# A minibinder against a Streptomyces DUF6907 domain-containing protein

The target is a DUF6907 domain-containing protein from Streptomyces.

Target sequence: MTWPRSLAIDTVDHGTVVVPEPRWCTGHGWQVTPYLADVTHYSVPVKAAAMTEGHGLVEVMRARISHAPYAVKQPEPYPVVSVSADIHLDLDPAEARQVARALRVAALRLEQIAVEAARLRGGEGR

Starting binder: MRRYLKRIGNLIVYYDEDGNPVVWIERDELRRLLRRGFTAEELANYAAGAFEDIDEFRAFLARL

Modelled complex:
């Protein structure tokens, strides 16, 4: 009779710890033996991409809810939105228009996840 | 209207009715998230709008 989900994770500095795992967390298989302060929960990402003739699939943005509840230097008492948007391409004009359309989708999806993060922060006390 | 999915290695690529790939979906990641108990609604982000409705996406997930 406890949290709906718990995480047992090995840490460099505190051994194996059992901590709460948010319902939205996608798991920690990627995170092998972190410092406790670095334990980080990530949501399912929102993504946006363009399909271009010259470069194939171009991901223009990936964003997810992120929370590191034990961070020391700037404790994050609340979930935040973690955004990756890193495009370095030479595009012909048609490709540039395709990417521009994907960026508009990205903006909408970023706004959506920002609303979700705000909801989680209200439930988390800000 | 004839949208379809095709697997290319670890990716499942959704094609629109013109045959253009419009989104990719990581097959193994979707399976992993399903095992964790995520619902179709929670996973719709990976589909990026590739399915007309949620029931279509549920059927796709059932066949993974």
């Amino acid at each position: 009779m406890t949290w709906p989900r718990s995480l047992a994770i090995d840490t460099v500095d505190h051994g194996t710890v059992v901590v709460p795992e948010p319902r939205w967390c996608t798991g920690h298989g990627w995170q092998v033996t972190p410092y406790l302060a670095d334990v980080t929960h990530y949501s399912v990402p929102v993504k946006a991409a363009a399909m271009t003739e010259g470069h194939g699939l171009v991901e223009v943005m990936r964003a997810r809810i992120s929370h590191a509840p034990y961070a020391v230097k700037q404790p994050e008492p609340y979930p935040v939105v973690s955004v990756s948007a890193d495009i370095h391409l030479d595009l012909d004009p048609a490709e540039a228009r395709q990417v521009a359309r994907a960026l508009r989708v990205a903006a909408l999806r970023l706004e959506q996840i920002a609303v979700e993060a705000a909801r989680l922060r209200g439930g988390e006390g800000r | 209207m004839r949208r379809y999915l095709k697997r290319i290695g670890n990716l499942i690529v959704y094609y629109d009715e013109d045959g253009n790939p419009v989104v990719w979906i990581e097959r193994d990641e979707l399976r992993r998230l399903l095992r964790r108990g995520f619902t179709a609604e929670e996973l719709a982000n990976y589909a990026a709008g590739a399915f007309e409705d949620i029931d279509e996406f549920r059927a796709f997930l059932a066949r993974l």

Every structure and binding outcome here is computed, and none has been measured.

## The binder's helices and the target's loop

The first candidate carries R36→Y in binder helix 1, and its predicted effect is, in a word, neutral. The arginine forms a salt bridge with target E21 and hydrogen-bonds to the backbone of target C25 and T26, but lies near the like charge of target R5. Tyrosine instead hydrogen-bonds to E21 and rests against R5, T26 and G27, apparently an even trade. The starting design remains the parent, the design on which replacements are made.

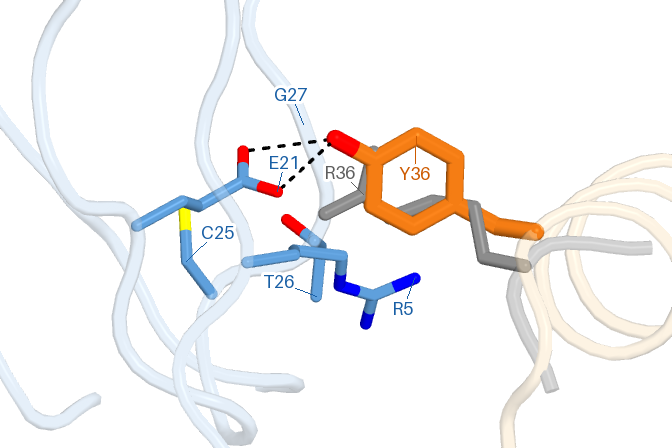
R36→Y beside target R5, E21 and T26, with the old side chain gray, the new one orange and target residues blue. In every panel, a dashed line is a polar contact in that particular model; the text counts only contacts that most of the models share.

E42→D, in helix 2, presumably leaves the binder on par with the parent. Both acids form a salt bridge with target R23, so charge seems to matter more than reach. The replacement is not retained.

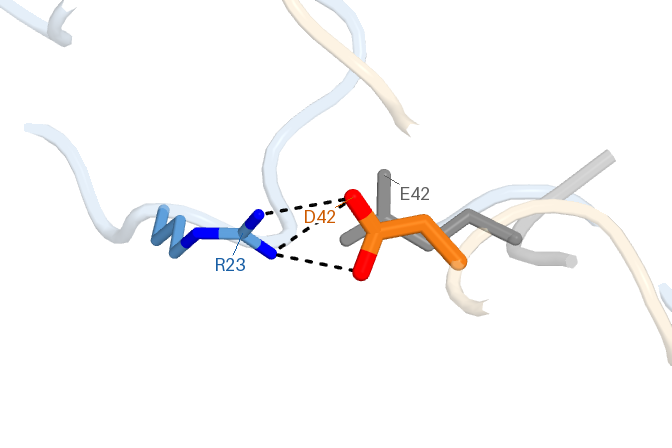
E42→D beside target R23.

The R36→G form is predicted to grip the target less tightly, and is dropped. It has no reliable modelled placement. Glycine offers nothing to replace the arginine's salt bridge and side-chain hydrogen bonds, and may also loosen the helix.

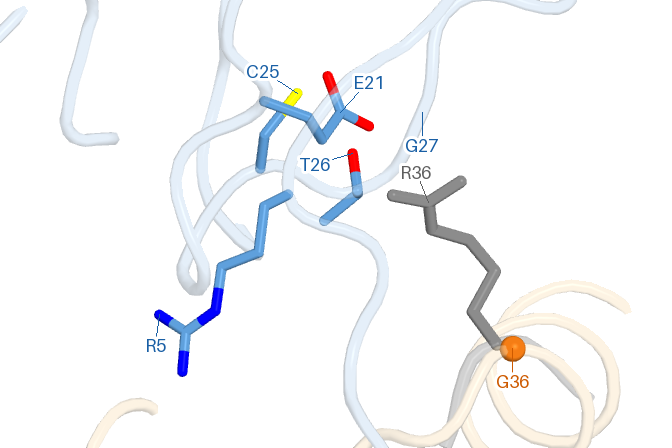
R36→G with target R5, E21, C25 and T26.

Checked in silico, P21→I in a binder loop, with L33→P and R36→M in helix 1, looks like a large downgrade. In the parent, P21 touches target M51 and L33 touches target T26. The candidate's placement is uncertain, and it is discarded. Proline may disrupt the helix and methionine cannot form the salt bridge, but their effects are not separated.

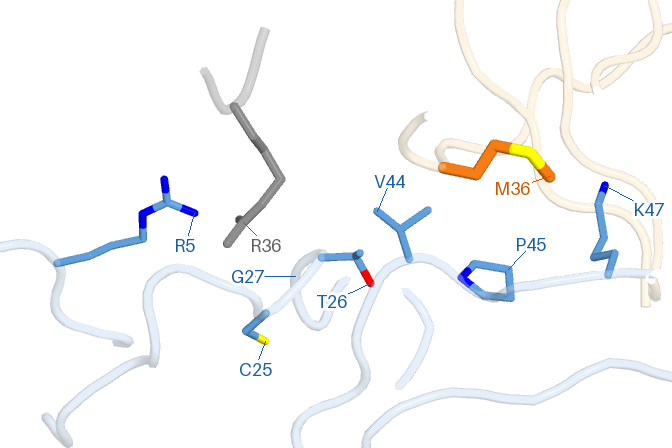
R36→M near target R5, C25 and T26, with the variant laid onto the earlier design's pose.

For R32→Q and R36→F in helix 1, with T39→S in the following loop, the predicted change in binding is a decrease. The parent's R32 hydrogen-bonds to the backbone of target T26, while T39 only grazes target R23. No dependable complex emerges, and the parent stands. Phenylalanine lacks the hydroxyl with which tyrosine could reach target E21, one possible cause among several.

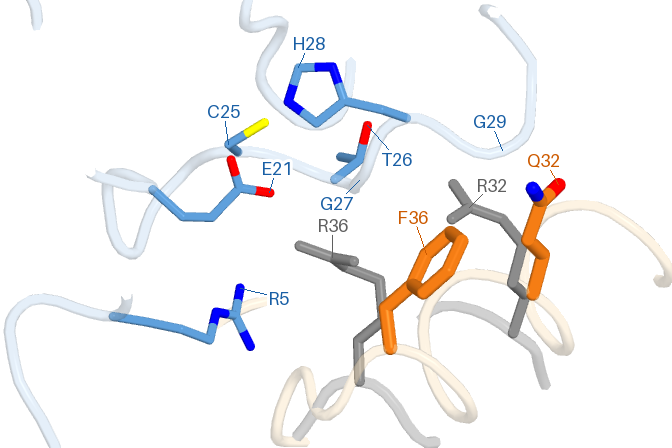
R36→F and R32→Q near target R5, E21 and T26.

With R36→I, the loop replacement F38→V and L43→Y in helix 2, the binder's modelled hold is weaker. The parent's F38 nestles against target W24, C25, T26 and V44, and L43 brushes V44. The new arrangement is unresolved and is not kept. Losing both the aromatic ring at 38 and the polar group at 36 is a plausible explanation.

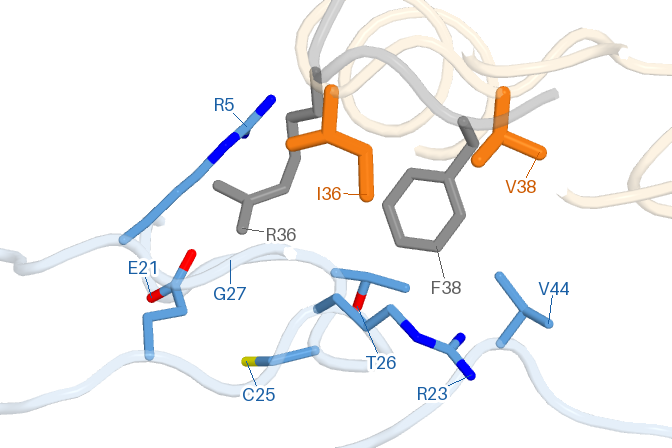
R36→I and F38→V near target E21, C25, T26 and V44.

The prediction for F38→W alone is, in short, worse. The candidate cannot be placed with confidence, so F38 stays. The surface between the target's loop and V44 may accommodate a phenyl ring better than a bulkier indole.

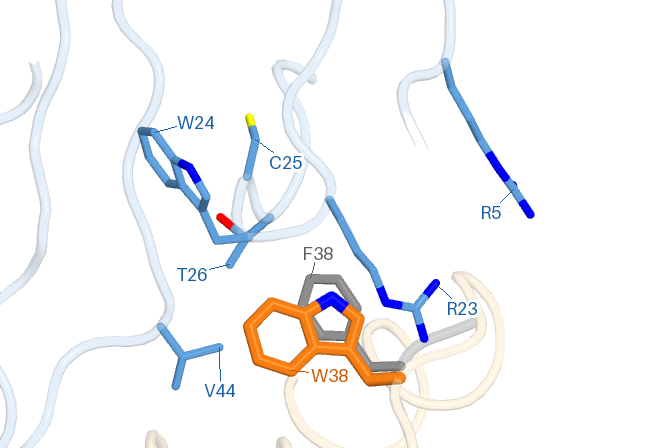
F38→W with target W24, C25, T26 and V44.

## The binder's strands and the target's sheet

W24→A, in binder strand 3, is expected to bind about as well as the parent and is not adopted. The tryptophan covers target A49, L57 and E59. Alanine gives up that coverage, but backbone hydrogen bonds appear from binder position 24 to target K47 and from binder V22 to target R109. These may offset the lost surface.

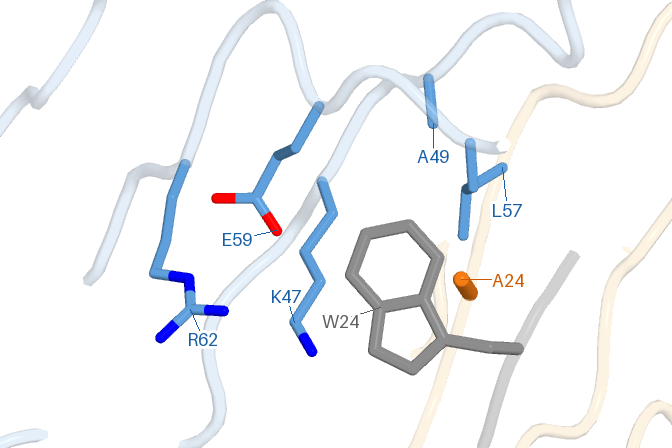
Binder W24→A with target K47, A49, L57 and E59.

The form with V23→S and W24→F, both in strand 3, is predicted to grip more tightly, and becomes the parent. Phenylalanine keeps the contacts with target A49, L57 and E59, adds contact with K47, and makes a backbone hydrogen bond to it. S23 skims K47, where valine had no steady contact, and binder N20 meets target R101. The smaller ring may allow both coverage and close backbone approach, though the gain belongs to the pair.

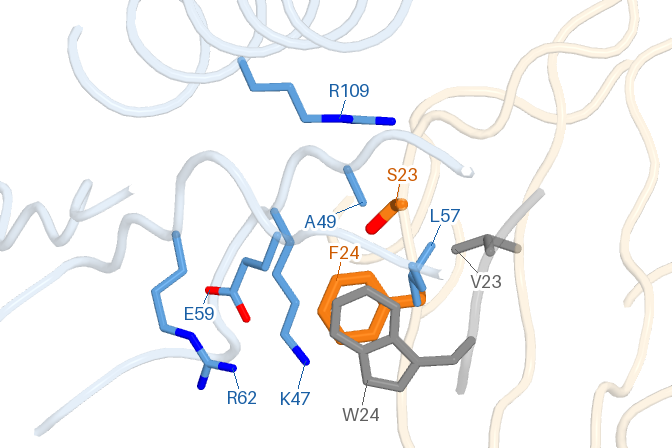
Binder W24→F and V23→S with target K47, A49, L57 and E59.

In silico, V22→E and F24→N in strand 3, with the loop replacement G49→D, look like a downgrade and are set aside. The parent's V22 lightly touches target K47 to A49, V105 and R109, and binder G49 also grazes R109. The candidate lacks a trustworthy placement. Asparagine may be a poor substitute for the ring over target A49 and L57, but it is not tested alone.

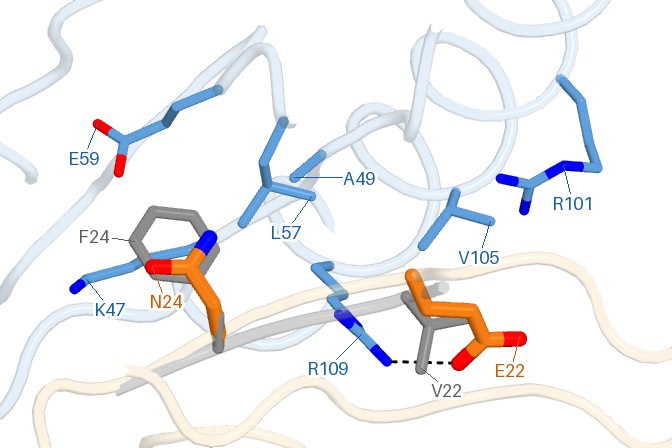
F24→N and V22→E near target A49, L57, V105 and R109.

For I8→A in strand 1, L11→S in strand 2 and R32→E in helix 1, the computed change is a large decrease in binding. I8 and L11 only brush target M51 and L57, respectively, so shrinking them may harm the binder's own fold. Glutamate also cannot donate R32's hydrogen bond to target T26. These explanations are tentative because the complex is unresolved, and the parent is retained.

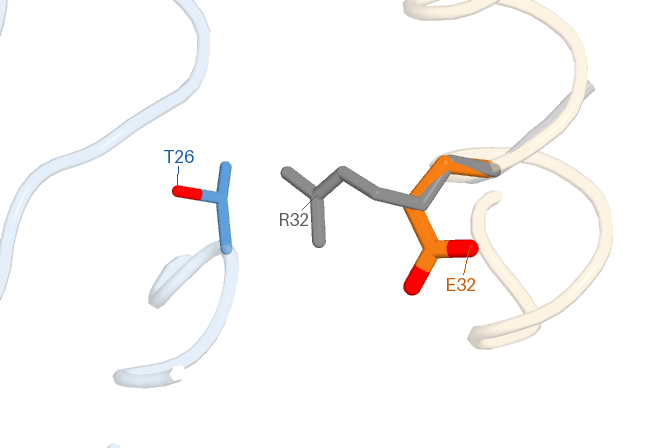
R32→E beside target T26.

In the L11→N variant, the predicted hold is essentially unchanged. Asparagine lies more fully against target L57 than leucine does. Binder S23 gains a hydrogen bond to the backbone of target K47 while F24 loses its bond to that residue, perhaps an even exchange. The parent keeps L11.

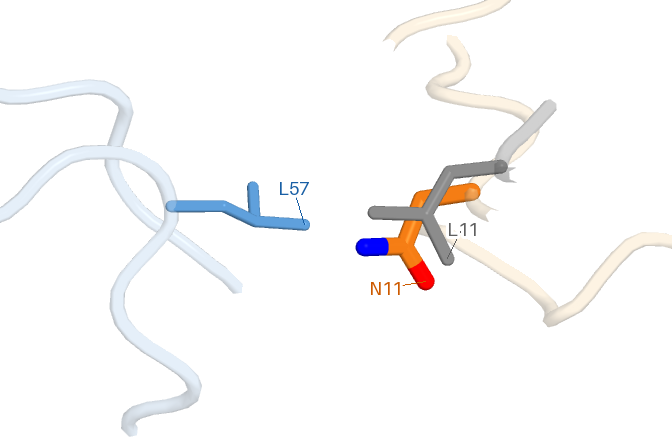
L11→N beside target L57.

Taken together, P21→A in the loop, V22→E in strand 3 and A47→L in helix 2 are predicted to be better, and give the new parent. A21 keeps proline's contact with target M51 but loses A50. E22 goes beyond valine's glancing contacts, pairing backbone to backbone with target A49 and resting on V105. L47 grazes target V44 and R109, where alanine had no steady contact.

Elsewhere, binder Y46 reaches target S43, and the hydrogen bond to target K47 passes from F24 to S23. Strand pairing may drive the gain, though no replacement is isolated. Evidently E22, also present in an earlier, weaker candidate, can be accommodated.

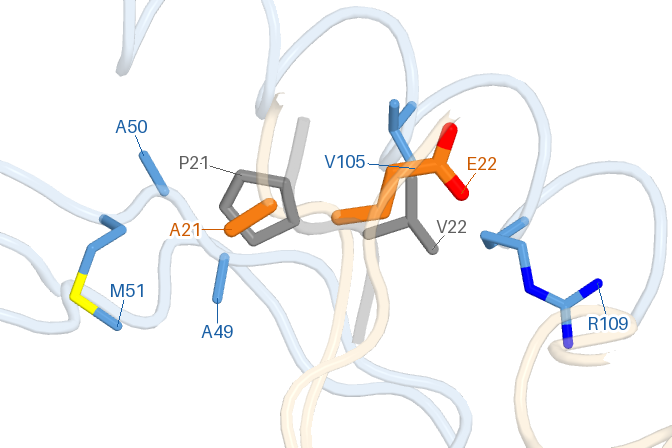
V22→E and P21→A with target A49, A50, M51 and V105.

## The target's helix and the adjoining strands

D18→Y, in a binder loop, presumably binds on a level with the parent and is not kept. Neither side chain touches the target steadily, which probably explains why so different a residue matters so little.

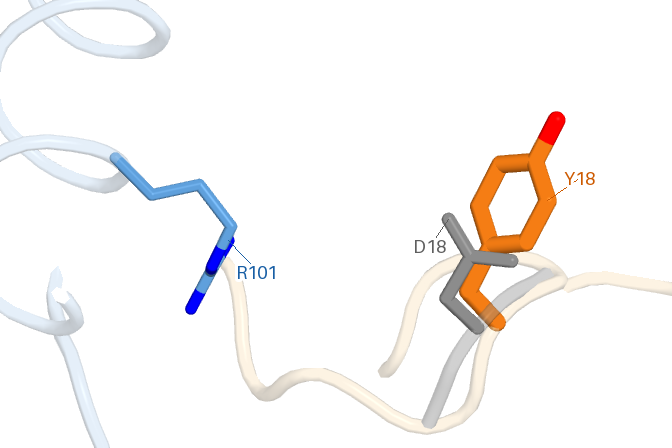
D18→Y near target R101.

The form with F24→I in strand 3 and N45→D in helix 2 is predicted to grip far less tightly, and is dropped. Isoleucine retains target K47 and L57 but loses A49 and E59. D45 loses asparagine's backbone hydrogen bond to target R109. Binder A21 also leaves target M51, and E22 no longer pairs with A49, suggesting that the disturbance spreads along the strand.

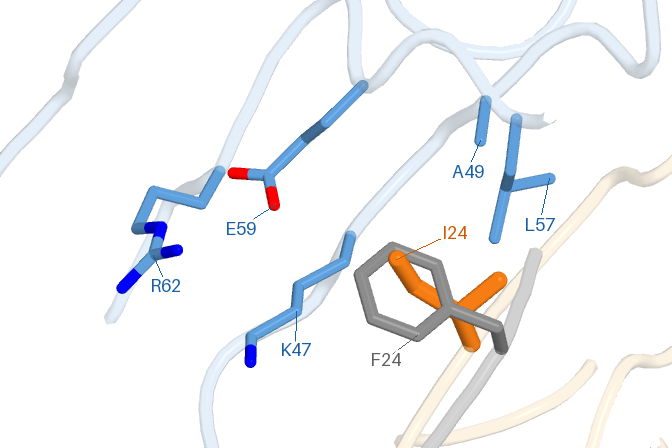
F24→I with target K47, A49, L57 and E59.

Modelled again on the current parent, L11→N looks like an upgrade and is carried forward. Asparagine again turns a slight touch on target L57 into fuller contact. This time binder V13 joins it, F24 pairs backbone to backbone with target K47 as S23 releases its bond, and binder L47 gains a backbone hydrogen bond to target R109. The benefit seems to depend on the surrounding residues and how the strands settle.

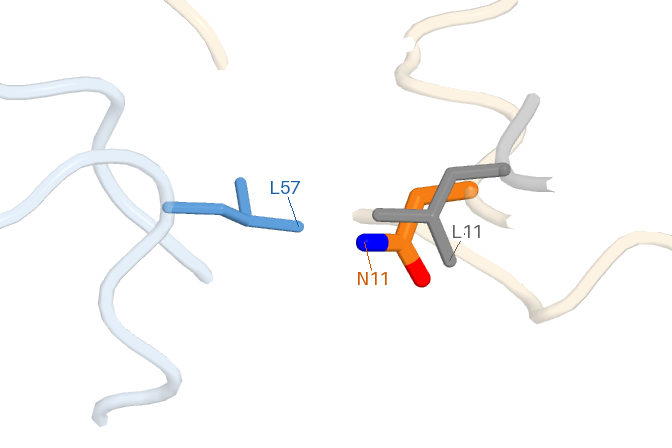
L11→N beside target L57.

For E22→D with F24→G, both in strand 3, the predicted change is a large decrease in binding, and the parent stands. D22 keeps the pairing with target A49 and gains a salt bridge and backbone hydrogen bond to R109, but leaves V105. G24 retains only a backbone hydrogen bond to target K47.

Binder D18 gains a salt bridge with target R101, while binder E26 loses one with K47, and N11 and A21 lose target L57 and A50, respectively. The new charge pairs apparently cannot make up for lost packing and a more flexible strand.

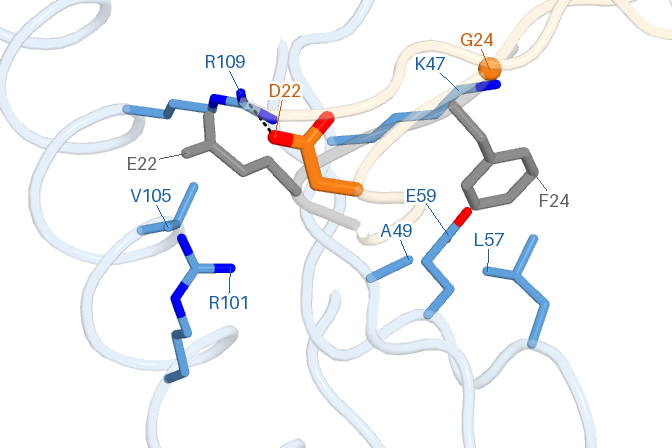
E22→D and F24→G with target K47, A49, L57, V105 and R109.

## What the target asks of a binder

The best design carries L11→N, P21→A, V22→E, V23→S, W24→F and A47→L. It is predicted to bind far better than the starting design, with a confidently modelled interface.

Final binder: MRRYLKRIGNNIVYYDEDGNAESFIERDELRRLLRRGFTAEELANYLAGAFEDIDEFRAFLARL

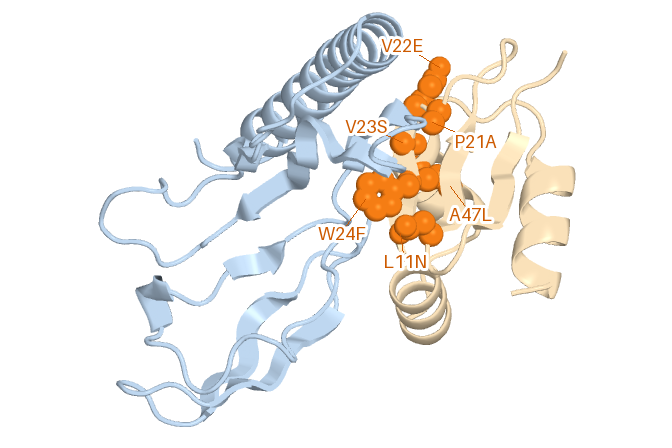
The final complex, with the target pale blue, the binder pale orange and side chains that differ from the start as orange spheres.

The predictions favor a binder strand whose backbone pairs with target A49 and K47 through positions 22 and 24. Phenylalanine at 24 covers target A49, L57 and E59, with binder N11 and V13 also against L57. Binder A21 meets target M51, E22 lies against V105, and E26 supplies an acid for K47. Helix 2 adds backbone hydrogen bonds to target R109 from positions 45 to 47.

At the target's loop, the predictions favor phenylalanine at binder position 38, an acid at 42 for target R23, and arginine or tyrosine at 36 to engage target E21. Binder R32 and L33 contact target T26 and are best retained, although neither is varied alone.

Glycine at 36 and tryptophan at 38 are each disfavored on their own. Combined replacements also argue, less specifically, against proline in helix 1, nonpolar residues at 36, and glycine, asparagine or isoleucine at 24. Added salt bridges are not expected to compensate when packing across the target's sheet is lost.